# A minibinder interface on bacterial ribosomal protein uL6

An exposed leucine, set on a helix among polar and charged side chains, marked the centre of the site examined here. The target was uL6, a protein of the bacterial large ribosomal subunit, and its partner was an 86-residue minibinder. All structures and effects on binding came from computational prediction, and none was measured.

Target sequence: MSKIGGKSINIKEGVSVTFEGNSVRTEGPKGSLVFEIPKGISVKTGDGKVQAAQDLPAGRQGKAEKETRSLFGLTRATIANMIKGVSEGFEKKLELSGVGYRAQISGEDLILNIGYSHPVKVKPEPGIKLSLSDNVIVVSGIDKTLVGNTAAKIRAIRPPEPYKGKGIKYQGEVIRRKVGKAAKAIGATK

Starting binder sequence: YEEGRRQLREILEFFVENANDDNMKKIGLILVDKFEKVAKKFPFYNGNIESFLDDAEEDILEAKTVKEVYELLEDVKTLLELMLEQ

Folding the sequences together gives this model.
């Protein structure tokens, strides 16, 4: 039995959710985000909650119905991330390892000295803040996708070598062993 | 992109051929990870897709039947195929 109307999402204190045409806007203490709702999905608010629903006419079946059902799940996940982002924000942490490897913040930019002939300067996109805590690079922002993309770009500059792990890795990242994928024992850090 | 579509089909076909009441959750989780590996090869992969996949994994752990796990994996496959069509 499918859950009727899907799971609702609690609207956190200080966050407002409004609709602008076919888009949903979330506004909170840390900023605002807008998301265009896919066809076949409706979103409504009430009682401090947001609920997405499939907007399928009776009797419709086939590929379009399956695609709408899949987009329903993505839409819910996206709105939940938007609410969390404008309320609490997101962050990804990267660890810098290696003798002589250094990171520093210059203004808004991250400067990496990681074995190349010149320092690597990373300018954050709007909405991203780069900071340091010891050897940990912290990527912060309200847009989960932008935070994740920025962290991935930084890691890609000098990924960890398979041997000693010198380079830039996600905090808590474990070198994957060749034992199969029976479990995500390390957690959801990506 | 044709290789990606083929890989997505093979993942779901593996479940149909091998899953039963005893292994459905284990295989389901492995296959979500395989779906994610395929998706990561393409520009459409992002944090919202990641959260969708995490939700699918949570739902697999709560599933009661092989059919429920199959439907969750089919939803994942369908979303990823849609993203490849862009």
């Amino acid at each position: 039995m499918s859950k009727i109307g899907g799971k609702s999402i609690n609207i956190k204190e200080g966050v407002s959710v409004t609709f602008e045409g076919n888009s949903v806007r979330t506004e909170g203490p840390k900023g605002s985000l807008v998301f265009e709702i896919p066809k076949g999905i409706s979103v409504k608010t009430g009682d401090g909650k947001v609920q997405a629903a499939q907007d399928l006419p009776a009797g419709r079946q086939g590929k379009a119905e399956k695609e709408t059902r899949s987009l329903f799940g993505l839409t819910r996940a996206t709105i939940a991330n938007m609410i969390k982002g404008v309320s609490e924000g997101f962050e990804k942490k990267l660890e810098l390892s290696g003798v002589g490897y250094r990171a520093q913040i210059s203004g808004e930019d991250l400067i990496l000295n990681i074995g190349y002939s010149h320092p690597v300067k990373v300018k954050p996109e709007p909405g991203i803040k780069l900071s340091l805590s010891d050897n940990v690079i912290v990527v912060s922002g309200i847009d989960k996708t932008l935070v994740g993309n920025t962290a991935a770009k930084i890691r890609a500059i000098r990924p960890p070598e398979p041997y000693k792990g010198k380079g830039i890795k996600y905090q808590g990242e474990v070198i994957r062993r060749k034992v199969g994928k029976a479990a995500k024992a390390i957690g959801a850090t990506k | 992109y044709e290789e990606g579509r083929r890989q997505l089909r093979e993942i779901l076909e593996f479940f149909v051929e091998n899953a039963n009441d005893d292994n459905m959750k284990k295989i389901g989780l492995i296959l979500v990870d395989k779906f994610e590996k395929v998706a990561k090869k393409f520009p459409f992969y992002n944090g919202n897709i990641e959260s969708f996949l995490d939700d699918a994994e949570e739902d697999i752990l709560e599933a009661k039947t092989v059919k429920e796990v199959y439907e969750l994996l089919e939803d994942v496959k369908t979303l990823l195929e849609l993203m490849l069509e862009q």

The binder initially covered that leucine, target L74, with I49 and F52 from helix 3 and L79 from helix 4. On one side, binder N48 and S51 hydrogen-bonded to target N81. On the other, binder E74, D75 and E85 formed salt bridges with target K66, R69 and K63, respectively.

## Helix 3 and the central leucine

When D33W and N48Y were tested, the design was predicted to come out far behind the starting binder. Binder N48 had rested against target T78 and hydrogen-bonded to N81, whereas binder D33 had no lasting contact. The variant could not be placed reliably. A bulky ring may have fitted poorly where the small amide had been, although the swaps were not separated.

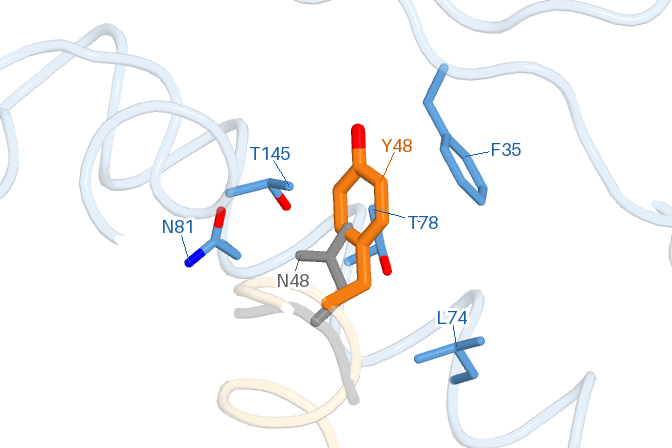
N48Y near target L74, T78, N81 and T145, with the old side chain gray, the new one orange and target residues blue. Dashes in these pictures mark polar contacts in a single prediction; a bond that most other predictions lack is treated as absent in the text.

With N48R, D54H, D75E and E85D in place, the binder was predicted to underperform the starting design by a wide margin. No dependable complex emerged. Binder D54 had lacked a steady partner, but the other swaps replaced the amide facing target N81 and altered the reach of the acids facing target R69 and K63. Keeping a charge need not preserve a salt bridge's geometry.

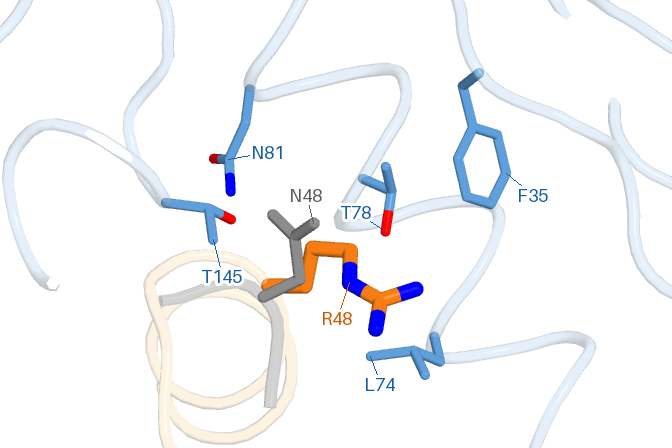
N48R beside target L74, T78, N81 and T145.

Introduced into the starting design, F52N and E57D produced essentially no net change in predicted binding and were not kept. Binder F52 had lain against target G73 and L74; N52 retained the leucine contact and hydrogen-bonded to the glycine backbone. The binder shifted, and its D57 and L29 reached target K181, while its I49 left target L74 and its D75 lost a backbone hydrogen bond to target S70. These gains and losses may have cancelled.

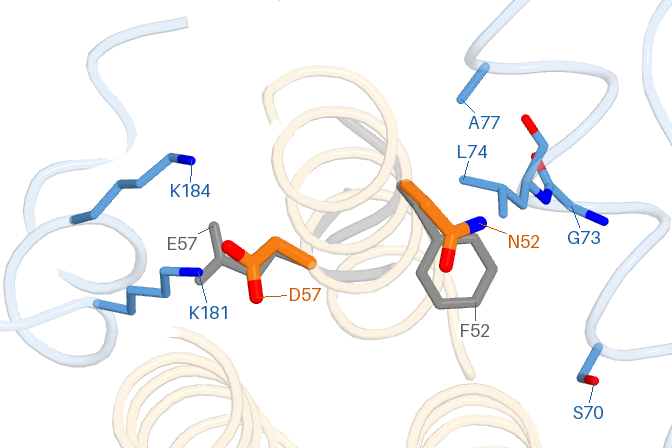
F52N and E57D with target G73, L74 and K181.

The design carrying R6K and A56K came out ahead of the starting binder in the prediction and became the best design so far. Neither position touched the target consistently before or after, and binder I49 lost its packing against target L74. The contacts did not explain the gain.

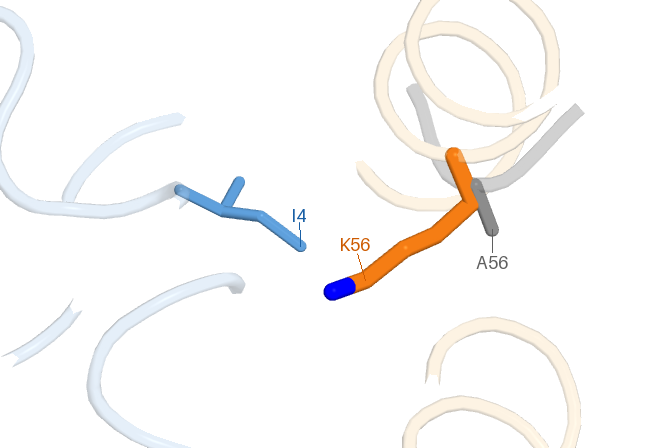
A56K in the vicinity of target I4.

## Helix 4 and the neighbouring face of helix 3

With L72Y, D75K and L82A added, the modelled binder greatly underperformed the best design so far. Binder D75 had paired with target R69, and binder L82 had packed against target E67 and L71; binder L72 had no regular partner. The new arrangement was uncertain, but a lysine facing arginine and the loss of leucine's nonpolar bulk were both plausible costs.

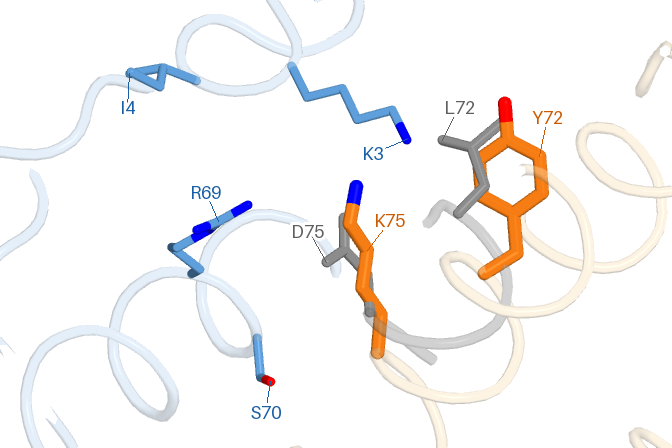
D75K and L72Y near target K3, I4, R69 and S70.

Introduced together, N48S, E74W, L82H and E85W produced a large loss in predicted binding. The tryptophans removed the acids that had paired with target K66 and K63, serine shortened the side chain facing target N81, and histidine put a polar ring opposite target L71. Without a trustworthy complex, the loss could not be traced to any one swap.

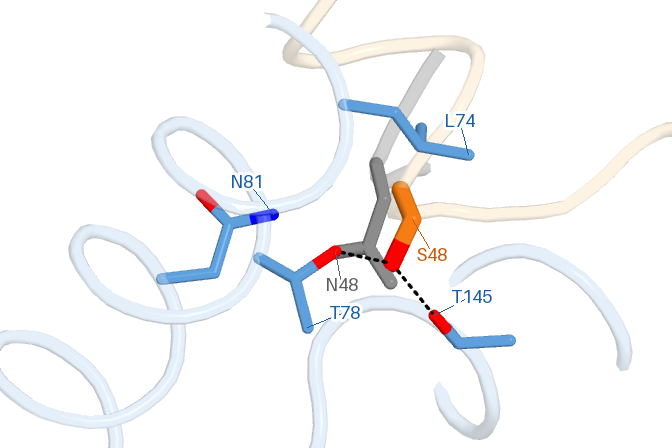
N48S among target L74, T78, N81 and T145.

When M24F, G47A, F52Y and D55E were tested, the design was predicted to fall behind the best design so far. Binder A47 packed against target K144, whereas glycine had made a backbone hydrogen bond to target T145. Binder Y52 still covered target G73 and L74, binder E55 kept the aspartate's salt bridge to target R76 while also touching A77, and binder F24 stayed off the interface. Elsewhere, binder E50 lost its salt bridge to target K144 and binder D75 its hydrogen bond to target S70, which may have outweighed the added packing.

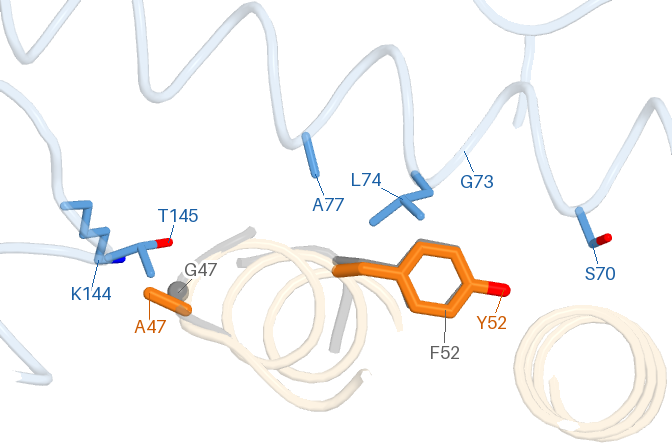
F52Y and G47A with target G73, L74, K144 and T145.

With S51I, K56F, D75N and L82K in place, the binder was expected to underperform the best design so far severely. Its placement was unresolved. Isoleucine could not supply the hydroxyl of binder S51, which had hydrogen-bonded to target N81 and K144. Asparagine removed the charge opposite target R69, and lysine put a charge beside nonpolar target L71. Any of these could have contributed, while binder K56 had no steady contact to lose.

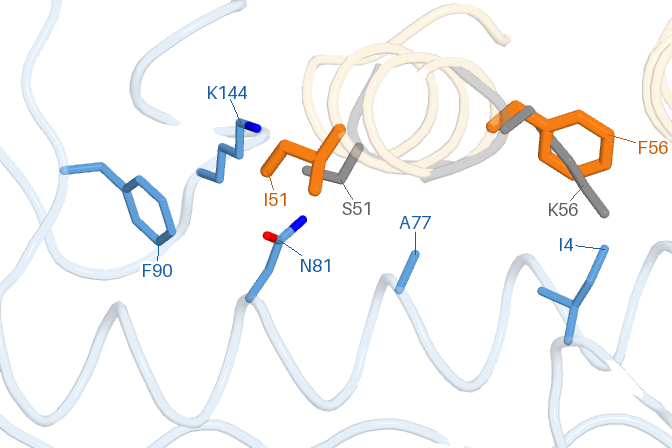
S51I and K56F laid onto the earlier design's pose, near target I4, N81 and K144.

Introduced into the best design so far, K67E, E71D and T78V produced a gain in predicted binding, and all were carried forward. Binder V78 touched target K66, E67 and S70, just as threonine had. Exchanging a hydroxyl for a methyl may have suited the hydrocarbon stems of the lysine and glutamate. However, binder D71 now grazed target R69, and K67E, though without direct contact, made the binder more negative opposite a basic surface, so the credit remained uncertain.

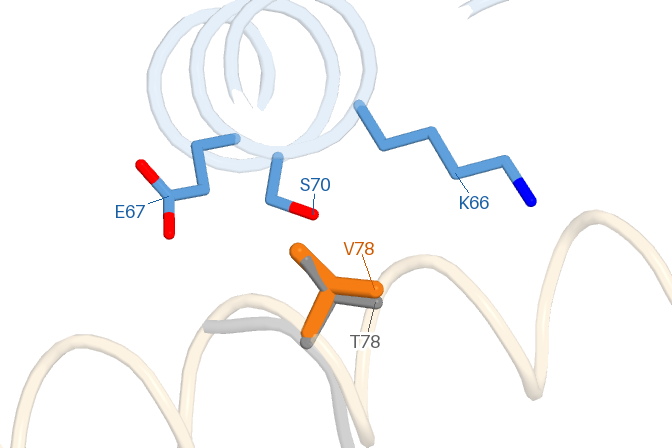
T78V against target K66, E67 and S70.

The design carrying E74Y, D75E and V78Q came out far behind the new best design in the prediction. Binder Y74 still leaned on target K66 but lacked glutamate's salt bridges to K66 and R69. Binder E75 stayed against target R69 and S70 without its salt bridge, and binder Q78 only brushed S70. Binder E85 also parted from target K63, suggesting a broad loosening along helix 4.

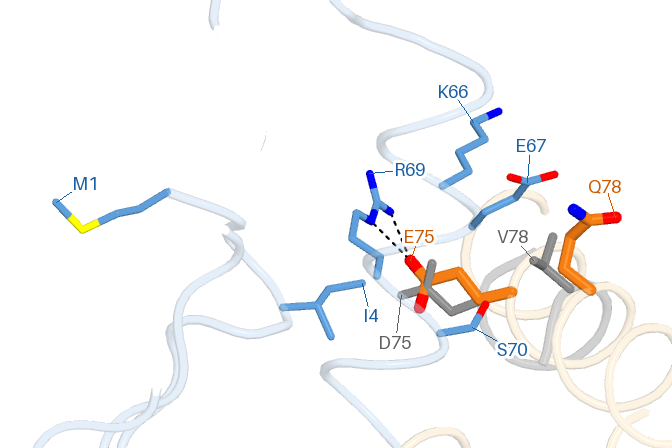
D75E and V78Q with target K66, E67, R69 and S70.

## The polar and charged flanks

With G47Y, S51E, D75S and L79W in place, the binder heavily underperformed the best design so far in the calculation. Binder G47 and S51 had sat close to target N81 and K144, and binder L79 against target S70 and L74. Larger side chains may have crowded these spots, while D75S removed a charge partner of target R69. No credible structure was available to confirm this.

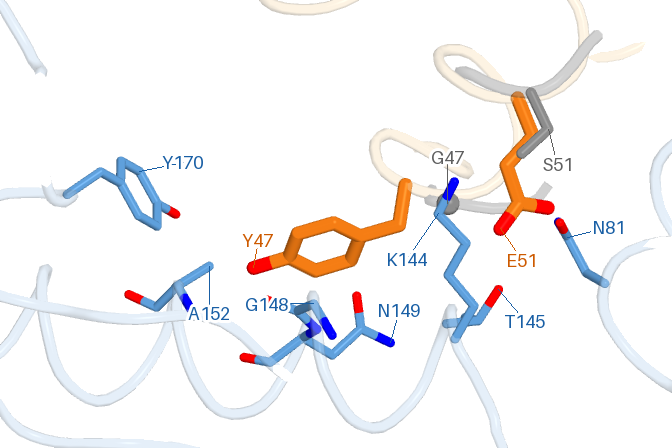
S51E and G47Y overlaid on the earlier design's pose, beside target N81, K144 and T145.

Introduced as a group, N48F, S51R, D59V and D75Q produced a steep loss in computed binding. Both binder residues that had hydrogen-bonded to target N81 became much larger, and the acids beside target I4 and R69 became neutral. The binder found no well-defined position, so disrupted polar pairing was only a possible explanation.

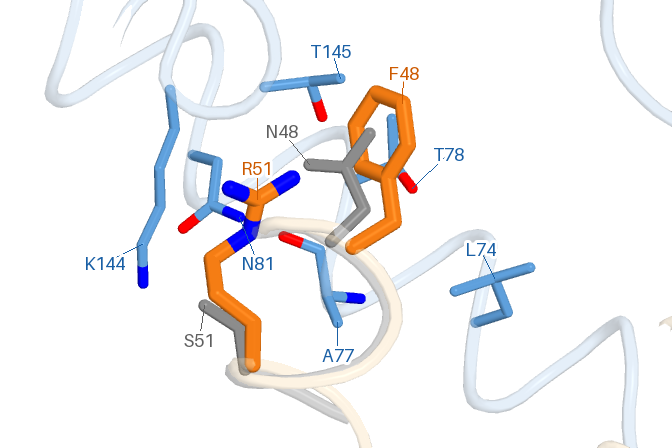
N48F and S51R placed on the earlier design's pose, with target T78, N81 and K144.

When D71E and D75T were tested, the design was predicted to come out about level with the best design so far, and it was not adopted. Binder T75 packed against target R69 and S70 and kept the backbone hydrogen bond to S70. The binder shifted, its E71 lacked the aspartate's light touch on target R69, and neither binder position 74 nor 75 retained a salt bridge to that arginine. A charge at position 75 thus appeared dispensable here, perhaps because threonine's packing compensated.

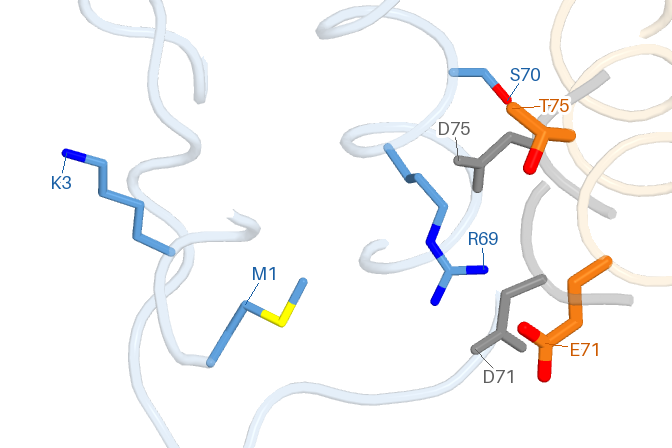
D75T and D71E near target M1, K3, R69 and S70.

With N46D, N48Y, D59N and L82A in place, the binder was predicted to fare far worse than the best design so far. The original residues had met target T145, T78 and N81, I4, and E67 and L71, respectively, and the variant could not be positioned with confidence. N48Y and L82A had each appeared in an earlier large loss, but always with other swaps.

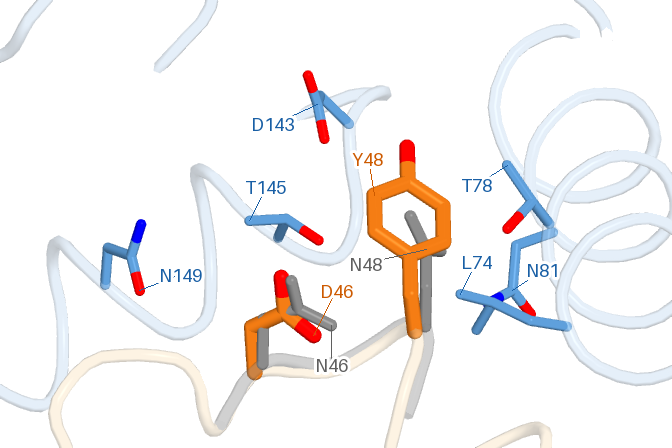
N48Y and N46D laid onto the earlier design's pose, near target T78, N81, D143 and T145.

Introduced into the best design so far, D71E, E74D, V78T and E85K produced a loss in predicted binding. The shorter binder D74 paired with target K66 but no longer with R69, which binder E71 also missed. Binder T78 lacked valine's contact with target S70. Binder K85 reversed glutamate's relationships, pairing with target E67 while facing the like charge of target K63. A salt bridge from binder E62 to target K7 also disappeared, so several costs may have accumulated.

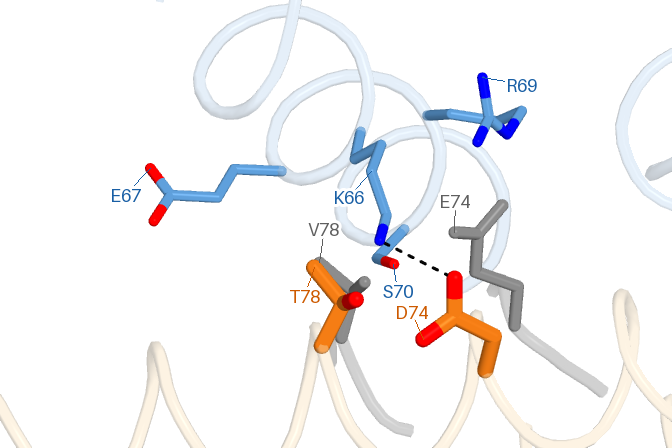
V78T and E74D facing target K66, E67, R69 and S70.

The design carrying N48L, E50Q and D75Q was computed to come out far behind the best design so far. Leucine roughly matched binder N48 in size but could not make a side-chain hydrogen bond to target N81. The glutamines removed the charges that had paired with target K144 and R69. No reliable complex resulted, hinting that size alone could not substitute for these polar interactions.

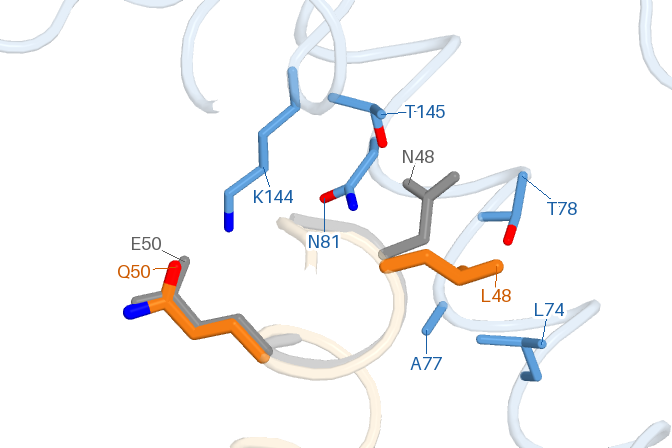
N48L and E50Q overlaid on the earlier design's pose, beside target T78, N81 and K144.

## Small side chains and the surrounding scaffold

With M24Y, D71E and V78T in place, the modelled binder underperformed the best design so far. Binder T78 kept valine's contacts with target K66, E67 and S70, binder E71 lost the glancing contact with target R69, and binder Y24 had no steady partner. The result fitted a preference for valine at position 78, although an aromatic residue at binder position 24 had also accompanied an earlier loss.

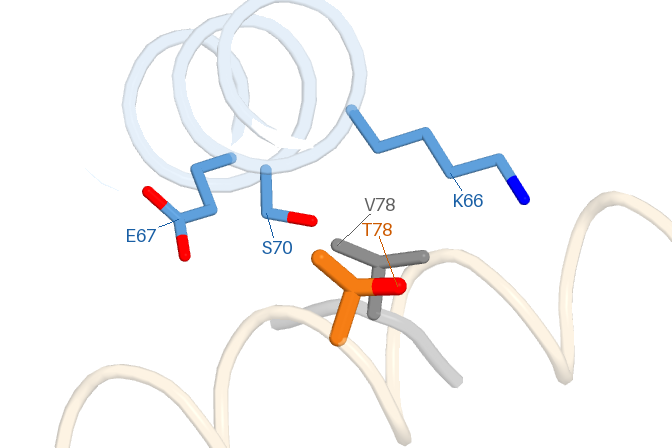
V78T beside target K66, E67 and S70.

Introduced into the best design so far, Q7K, K26E, A39G and G47A produced a gain in predicted binding and were retained. Binder G47 had only skimmed target N81, K144 and T145, whereas alanine packed against the latter two. The other swaps made no persistent contact. The added methyl may have filled a small gap or steadied helix 3, but G47A had also been part of a losing design, so its own contribution was unproven.

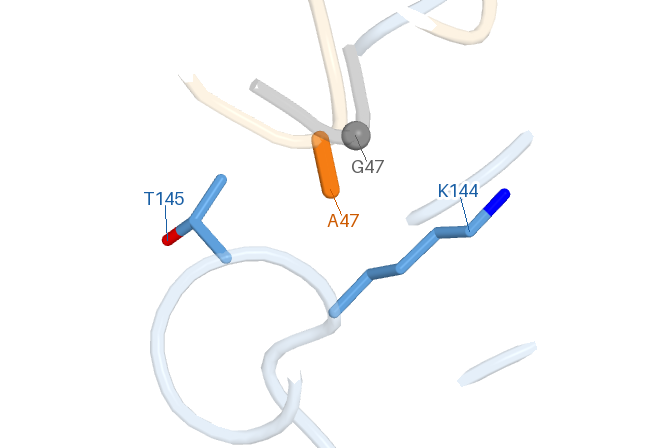
G47A next to target K144 and T145.

## The complete interface

This last design was the best overall, with a confidently modelled interface and far better predicted binding than the start. It carried R6K, Q7K, K26E, A39G, G47A, A56K, K67E, E71D and T78V.

Final binder sequence: YEEGRKKLREILEFFVENANDDNMKEIGLILVDKFEKVGKKFPFYNANIESFLDDKEEDILEAKTVEEVYDLLEDVKVLLELMLEQ

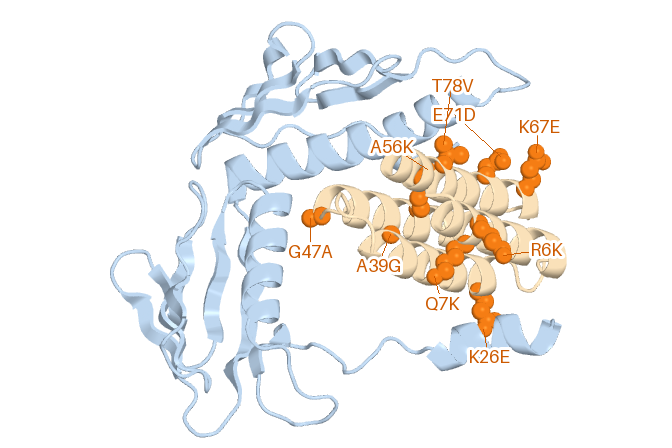
The final complex, with the target pale blue, the binder pale orange and side chains that differ from the start as orange spheres.

The predictions favored a nonpolar centre flanked by well-fitted polar groups. Binder F52, L79 and L82 covered target G73, L74 and L71, and valine appeared preferable at binder position 78, against target K66 and E67. The ring at binder position 52 was replaceable by asparagine in one shifted arrangement.

Around target N81, K144 and T145, the favored binder side chains were small: N46 and A47 for packing, and N48 and S51 for hydrogen bonds. Opposite target K66, R69 and K63, the predictions favored glutamates at binder positions 74 and 85, with aspartate at 75, where threonine was also tolerated.

The changes to avoid were replacing binder N48, S51 or L82, placing large aromatics at binder positions 47 or 79, and removing or shortening the glutamates at 74 and 85. Because every design combined swaps, and some gains involved residues with no target contact, these preferences were inferences from recurring patterns.